Tuning a nanobody against an Hpt domain

The target is an Hpt domain-containing protein from a Calditrichota bacterium, or possibly one domain of it: MEIQSILDREELFERLDNDYELLQELIEMFLEDYPSLVSEIESAVASKNSENLKIAAHTLKGSVGNFCAQGAFDAAFVLEQCGSKNDFSQIDVQLVQLRREMEQVETALKALAEEL

The starting binder is a 126-residue nanobody: EVQLLESGGGLVQAGDSLRLSCAASGRSSDFSVTGWFRQAPGKEREFVAAILRGGRYTYYADSVKGRFTISRDNAKNTVYLQMNSLKPEDTAIYYCAAAKYLDLPGIGSPGSYDYWGQGTQVTVSS

In silico complex, binder last:
Amino acid sequence: MEIQSILDREELFERLDNDYELLQELIEMFLEDYPSLVSEIESAVASKNSENLKIAAHTLKGSVGNFCAQGAFDAAFVLEQCGSKNDFSQIDVQLVQLRREMEQVETALKALAEEL
Amino acid sequence: EVQLLESGGGLVQAGDSLRLSCAASGRSSDFSVTGWFRQAPGKEREFVAAILRGGRYTYYADSVKGRFTISRDNAKNTVYLQMNSLKPEDTAIYYCAAAKYLDLPGIGSPGSYDYWGQGTQVTVSS
């Protein structure tokens, strides 16, 4: 019986040397900022701007990576690759997957912030 | 467009203090991180200090710990670098840099910053 973790909490706490106040600040900044970054990705997709898609997806990948959120990281990486290869053939599917991952990350981070 | 405007550079004697300012304009006021890099003649640009948007978390290069303090004034959207006990090896062009989205592992890397000022010269004579 394994429960898939949205965040690898053990790795996250270890990386931050158990600085829970820093973690709260990182969560607050992320929750404030990520909607605009997802919007940049959506805009790049709508305009088929492969360069902007690559850049925005790369940035989101790093941002969710700060929280050890592997599912969201992988979803952002796929979109980054779509931008790098100028390949929009499956882009709607990839965007739906990204949105699902980001909703899960948001929920997990809010719950984590409540525990701290 | 985003602009970073450094001020406060100058010529001082070893042991003196100097305070640099970095004012940001435009929608860039929501940067996740702002910091300072410096470049001495013939050397690569190196990390000096950085501060997160909340103002409580700061990071310093080992060479300046205990002598330099980074701070921010949220009301003025301005970041300061207080440089105490200056040494001739602190002589460099000091650049303000910022990023909208945080790359925490790369906080000391120039590549993690998207916006740069023109730089301000600090010269420390013996």

The site is mostly helical and rich in acids. The target's D19, E21, E25, E32, D33 and E40 lie among the hydrophobic L22, L26, M29 and L37, while another helical stretch supplies H58, T59, G62 and N66. The nanobody's CDR2 loop covers roughly D19 to D33, and CDR3 reaches the rest. Residues are numbered sequentially along each chain, not by an antibody scheme.

Every structure and binding effect here is computed, not measured. Each variant is built on and compared with the parent sequence, the best design so far. Mutations are always in the binder.

1. K100->R/D103->N/P105->E changes CDR3, where K100 grazes the target's D33 and S36, D103 has no lasting contact and P105 brushes the target's N66. Computed binding goes up, and this variant becomes the parent sequence. R100 hydrogen-bonds to the target's S36 and forms a salt bridge with E40, while N103 and E105 make only light contact. Arginine's longer reach is a plausible reason, though the three mutations arrive together.

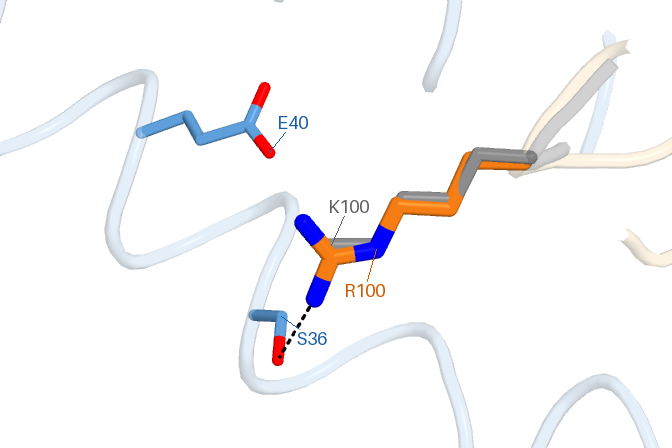
K100->R beside the target's S36 and E40, with the old side chain gray, the new one orange and target residues blue. Here and below, any dashes link polar atoms that lie close in one sampled model; the description keeps to bonds found in a majority of the models.

2. In Y57->L/N103->L, the outgoing CDR2 tyrosine hydrogen-bonds to the target's D19 and L22 backbone and rests against L22 and E25; N103 skims the target's N66. Predicted affinity is much lower. L57 lies against the target's E21, L22 and E25 without those hydrogen bonds, and L103 meets its G62. The binder's R100 and Y101 each lose a hydrogen bond too, so the cost could come from either loop.

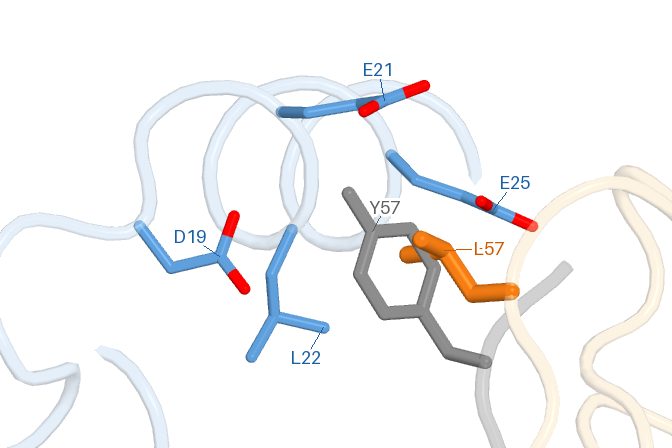
Y57->L with the target's D19, E21, L22 and E25.

3. Y57->I/Y101->D replaces the same tyrosine along with Y101 in CDR3, which sits against the target's D33, L37 and T59 and hydrogen-bonds to E40. The variant ranks lower. I57 still covers the target's L22 and E25, but D101 keeps only a faint contact with its T59, and the binder's backbone bonds to the target's N66 disappear. A short acid probably suits this partly hydrophobic, partly acidic patch poorly.

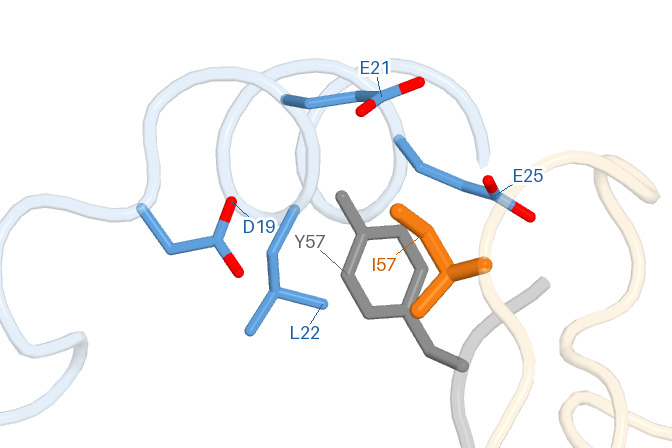
Y57->I near the target's D19, E21, L22 and E25.

4. R53->E/L102->T alters a CDR2 arginine that lies on the target's M29 and pairs with E32 and D33, plus a CDR3 leucine whose backbone hydrogen-bonds to the target's N66. The pair is expected to hurt. T102 keeps the backbone bond, but E53 loses the salt bridges. Putting a negative charge near the target's acids is the likeliest cause.

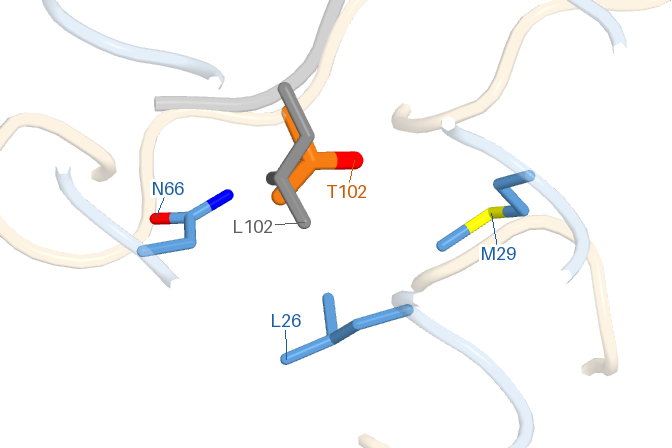
L102->T beside the target's L26, M29 and N66.

5. Y57->N/Y59->R/R100->H changes Y57 again, along with Y59, which grazes the target's L22, and R100, the partner of its S36 and E40. Computed binding falls sharply. N57 touches the target's L22 and hydrogen-bonds to E25, R59 stays peripheral, and H100 only brushes the target's D33. Losing both the ring at 57 and the salt bridge at 100 may account for the drop.

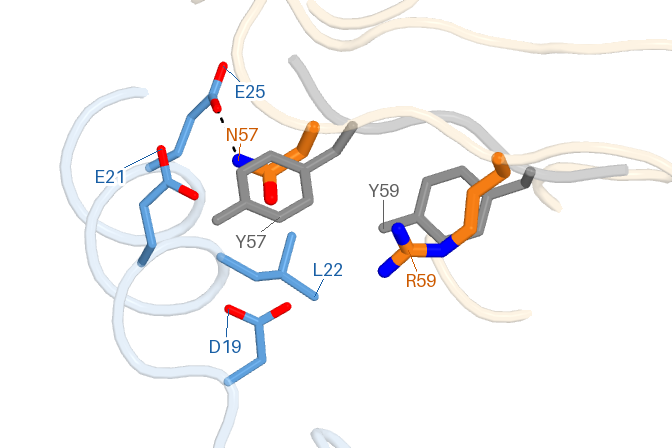
Y57->N/Y59->R with the target's D19, E21, L22 and E25.

6. S32->V/Y59->P involves two lightly engaged residues: S32 in CDR1, by the target's M29 and D33, and Y59, by its L22. This is expected to be a much weaker binder. V32 remains marginal and P59 makes no lasting contact, but nearby Y57 loses its hold on the target's E25 and L22 backbone. Proline may distort the strand that positions that ring.

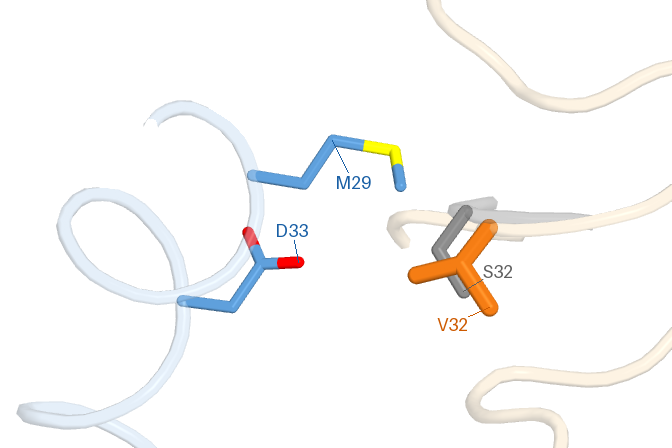
S32->V next to the target's M29 and D33.

7. Y57->D/Y101->D swaps out the tyrosines that cover the target's L22 and L37 patches. It ranks far lower. D57 sits close to the target's like-charged D19 and E25, and D101 again hardly reaches its T59. This variant differs from the milder variant 3 only at 57, which suggests that charge repulsion there adds to the loss.

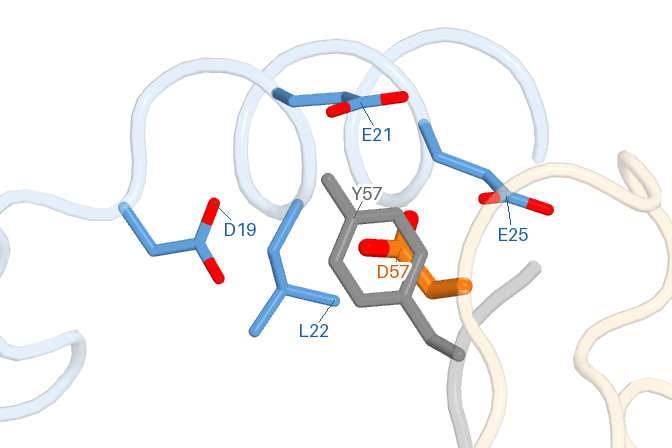
Y57->D among the target's D19, E21, L22 and E25.

8. S32->A/Y57->F removes two hydroxyls, from the serine near the target's M29 and D33 and from the tyrosine bonded to its D19 and L22. Predicted affinity is higher, and both mutations join the parent sequence. A32 still makes only slight contact, while F57 lies across the target's E21, L22 and E25. The tyrosine's hydrogen bonds appear dispensable when the ring stays, although either mutation could supply the gain.

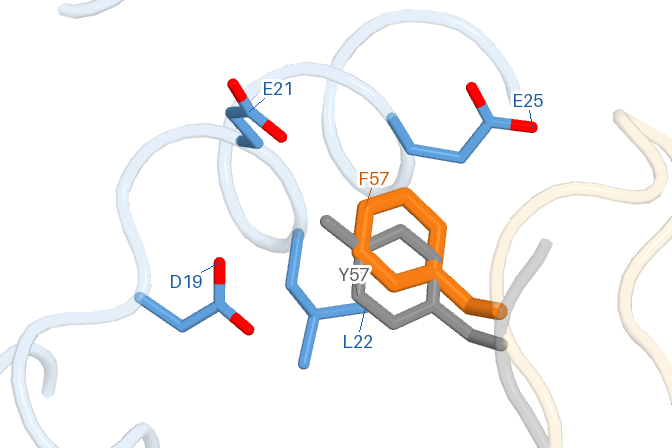
Y57->F with the target's D19, E21, L22 and E25.

9. R56->K/F57->W changes an arginine that skims the target's E25 and enlarges the ring lying on its E21, L22 and E25. Computed binding goes down steeply. K56 is as lightly engaged as the arginine was, but W57 retains only the target's L22, and the binder's R100 loses its salt bridge. Tryptophan may be too bulky to settle where phenylalanine does.

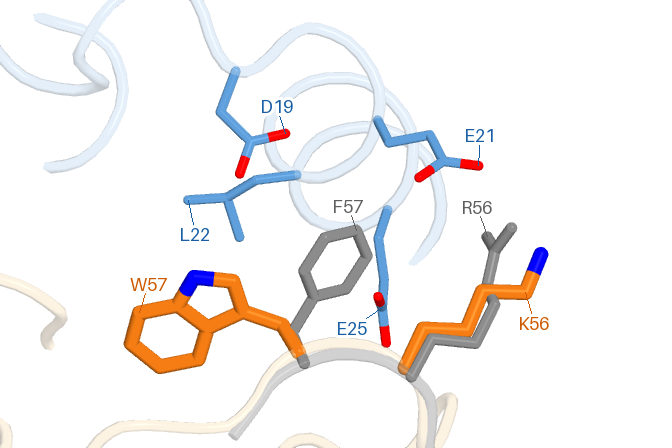
R56->K/F57->W near the target's D19, E21, L22 and E25.

10. N103->D/E105->P restores the starting residues at two positions that brush the target's N66. The variant ranks lower. D103 has no persistent contact and P105 only a slight one, so contacts explain little. Since R100 stays in place, the result suggests that arginine was not the whole story in variant 1.

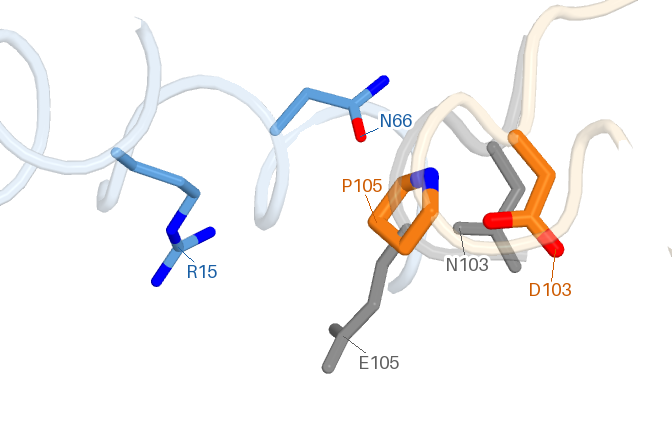
N103->D/E105->P beside the target's R15 and N66.

11. R53->K/G54->M replaces the arginine paired with the target's E32 and D33 and the glycine whose backbone bonds to its E25. Predicted affinity is lower. K53 rests on the target's M29 and M54 on its E25, but those salt bridges and the backbone bond are gone, as is R100's salt bridge. Positive charge alone may not suffice at 53, or methionine may shift the loop.

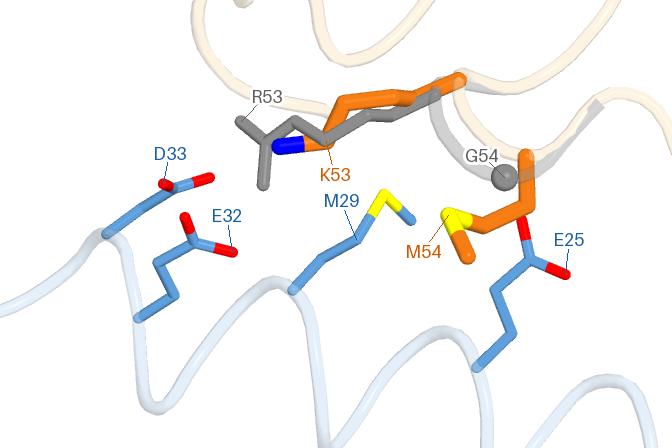
R53->K/G54->M with the target's E25, M29, E32 and D33.

12. Y101->H/S112->E changes the tyrosine that contacts the target's D33, L37, T59 and E40, and a CDR3 serine with no regular partner. This is expected to be a stronger binder, and it becomes the parent sequence. H101 gives up the hydrogen bond to the target's E40 but covers the same patch, and E112 hydrogen-bonds to the target's H58. The binder's R53 and N103 also settle against the target's M29 and G62, respectively. The new bond may extend the interface, but neither mutation is tested alone.

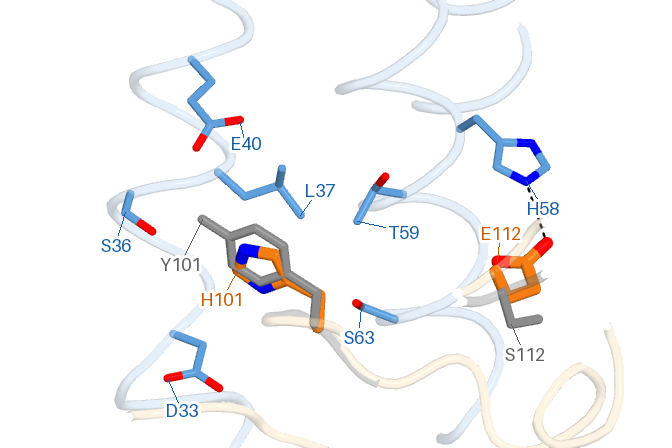
Y101->H/S112->E with target residues including D33, L37, E40, H58 and T59.

13. L52->Y/F57->L alters a CDR2 leucine in loose contact with the target's L22, L26 and M29, and the ring on its E21, L22 and E25. The variant ranks much lower. Y52 fits more closely and hydrogen-bonds to the target's E25, yet L57 keeps only its L22. The binder also loses R53's bridge to the target's E32 and G54's backbone bond, so the added contacts may displace more useful ones.

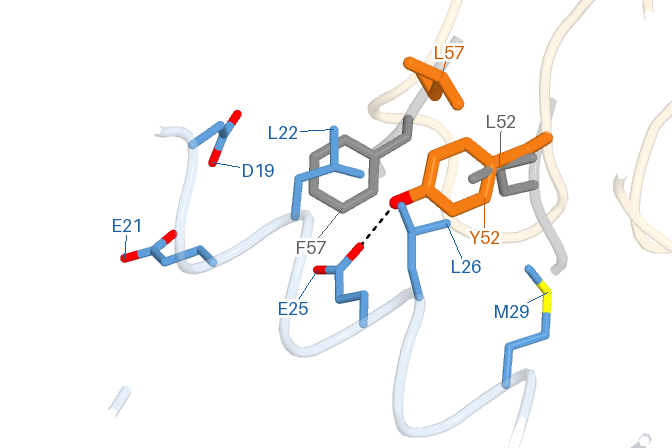
L52->Y/F57->L with target residues including L22, E25, L26 and M29.

14. G54->L/F57->L puts leucine in place of the glycine bonded to the target's E25 and the ring lying against that same glutamate. Computed binding drops a long way. L54 keeps the backbone bond and L57 touches the same residues as F57, so the contacts do not explain it. The turn may need glycine's flexibility, or the surface may favor a flat ring.

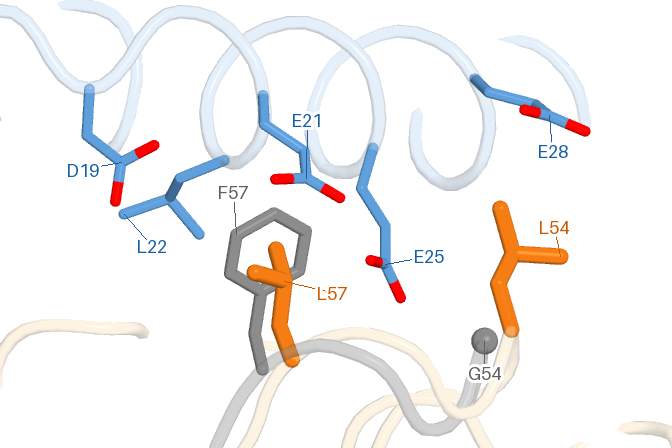
G54->L/F57->L near the target's E21, L22, E25 and E28.

15. A32->G/G54->A/Y59->R changes that glycine again, plus A32, which grazes the target's M29 and D33, and Y59, which grazes its L22. The combination is expected to hurt badly. A54 keeps the backbone bond, G32 stays marginal and R59 has no stable contact, while the unchanged F57 slips off the target's E21 and E25. Its CDR2 neighbors probably help to position it.

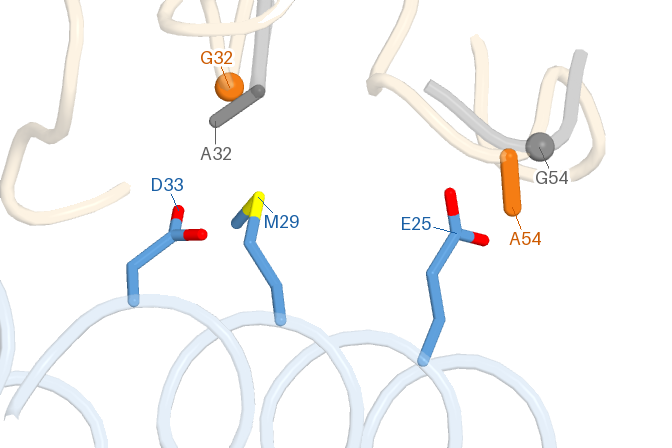
A32->G/G54->A beside the target's E25, M29 and D33.

16. A32->S/L102->F reverts the lightly engaged alanine and enlarges the leucine whose backbone bonds to the target's N66. Predicted affinity is far lower. S32 gains a hydrogen bond to the target's D33 and F102 reaches its M29, but E112 loses its bond to the target's H58. The larger side chain may push CDR3 out of place.

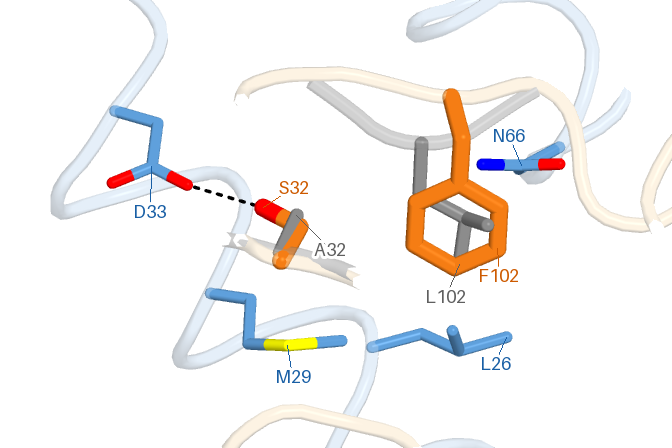
A32->S/L102->F with the target's L26, M29, D33 and N66.

17. R53->L/L102->V replaces the arginine on the target's M29, E32 and D33 and shortens the leucine at its N66. A much weaker binder is expected. V102 preserves the backbone bond, whereas L53 only skims the target's E25 and M29. The missing salt bridges are the simplest explanation, though valine may contribute.

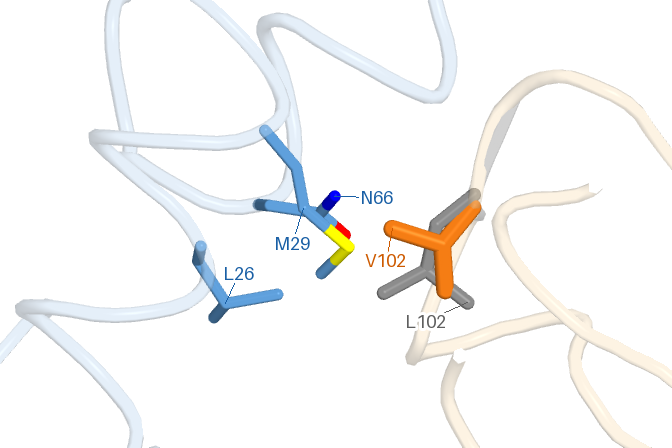
L102->V near the target's L26, M29 and N66.

18. R53->P/Y59->R/L104->F changes the same arginine, the tyrosine by the target's L22, and a CDR3 leucine whose backbone bonds to the target's N66. Computed binding goes down heavily. F104 keeps that bond and nestles against the target's L16, L26 and N66, but P53 forms no salt bridges and R59 finds no partner. Any benefit from the new ring seems outweighed by the losses in CDR2.

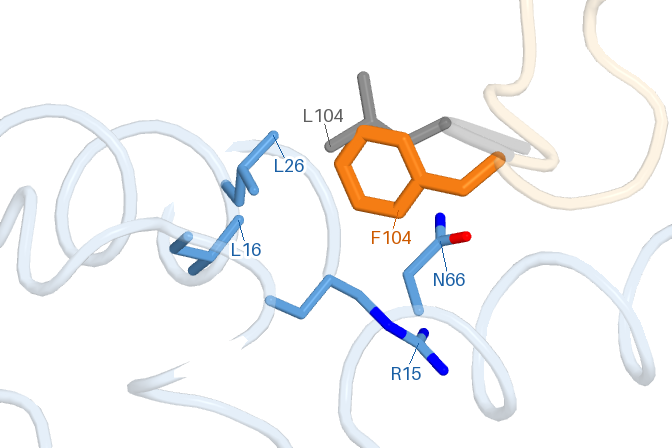
L104->F beside the target's R15, L16, L26 and N66.

The best design overall is variant 12, which carries S32->A/Y57->F/K100->R/Y101->H/D103->N/P105->E/S112->E and has far higher predicted affinity than the start: EVQLLESGGGLVQAGDSLRLSCAASGRSSDFAVTGWFRQAPGKEREFVAAILRGGRFTYYADSVKGRFTISRDNAKNTVYLQMNSLKPEDTAIYYCAAARHLNLEGIGSPGEYDYWGQGTQVTVSS

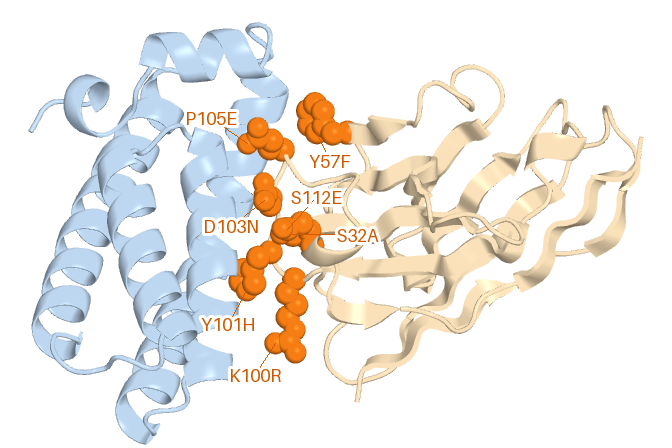
The final complex, with the target pale blue, the binder pale orange and side chains that differ from the start as orange spheres.

Because the mutations come in groups, what this target wants at each position is an inference. In CDR2, the predictions favor arginine at 53 to pair with the target's E32 and D33, glycine at 54 with its backbone bonded to the target's E25, and phenylalanine, or else tyrosine, at 57 over the target's L22 and E25. In the final model, R56 adds a salt bridge to the target's E21.

In CDR3, they favor arginine at 100, near the target's E40, and a ring such as histidine at 101, against its D33, L37 and T59. They also favor the N103 and E105 pair, leucines at 102 and 104 whose backbones bond to the target's N66, and glutamate at 112 to reach its H58.

The predictions argue against acids at binder positions 53, 57 and 101, non-aromatic or oversized residues at 57, any side chain at 54, and proline or arginine at 59. Variants with larger rings at 52, 102 or 104 gain contacts yet rank far lower, so preserving the existing anchors appears to matter more than adding bulk.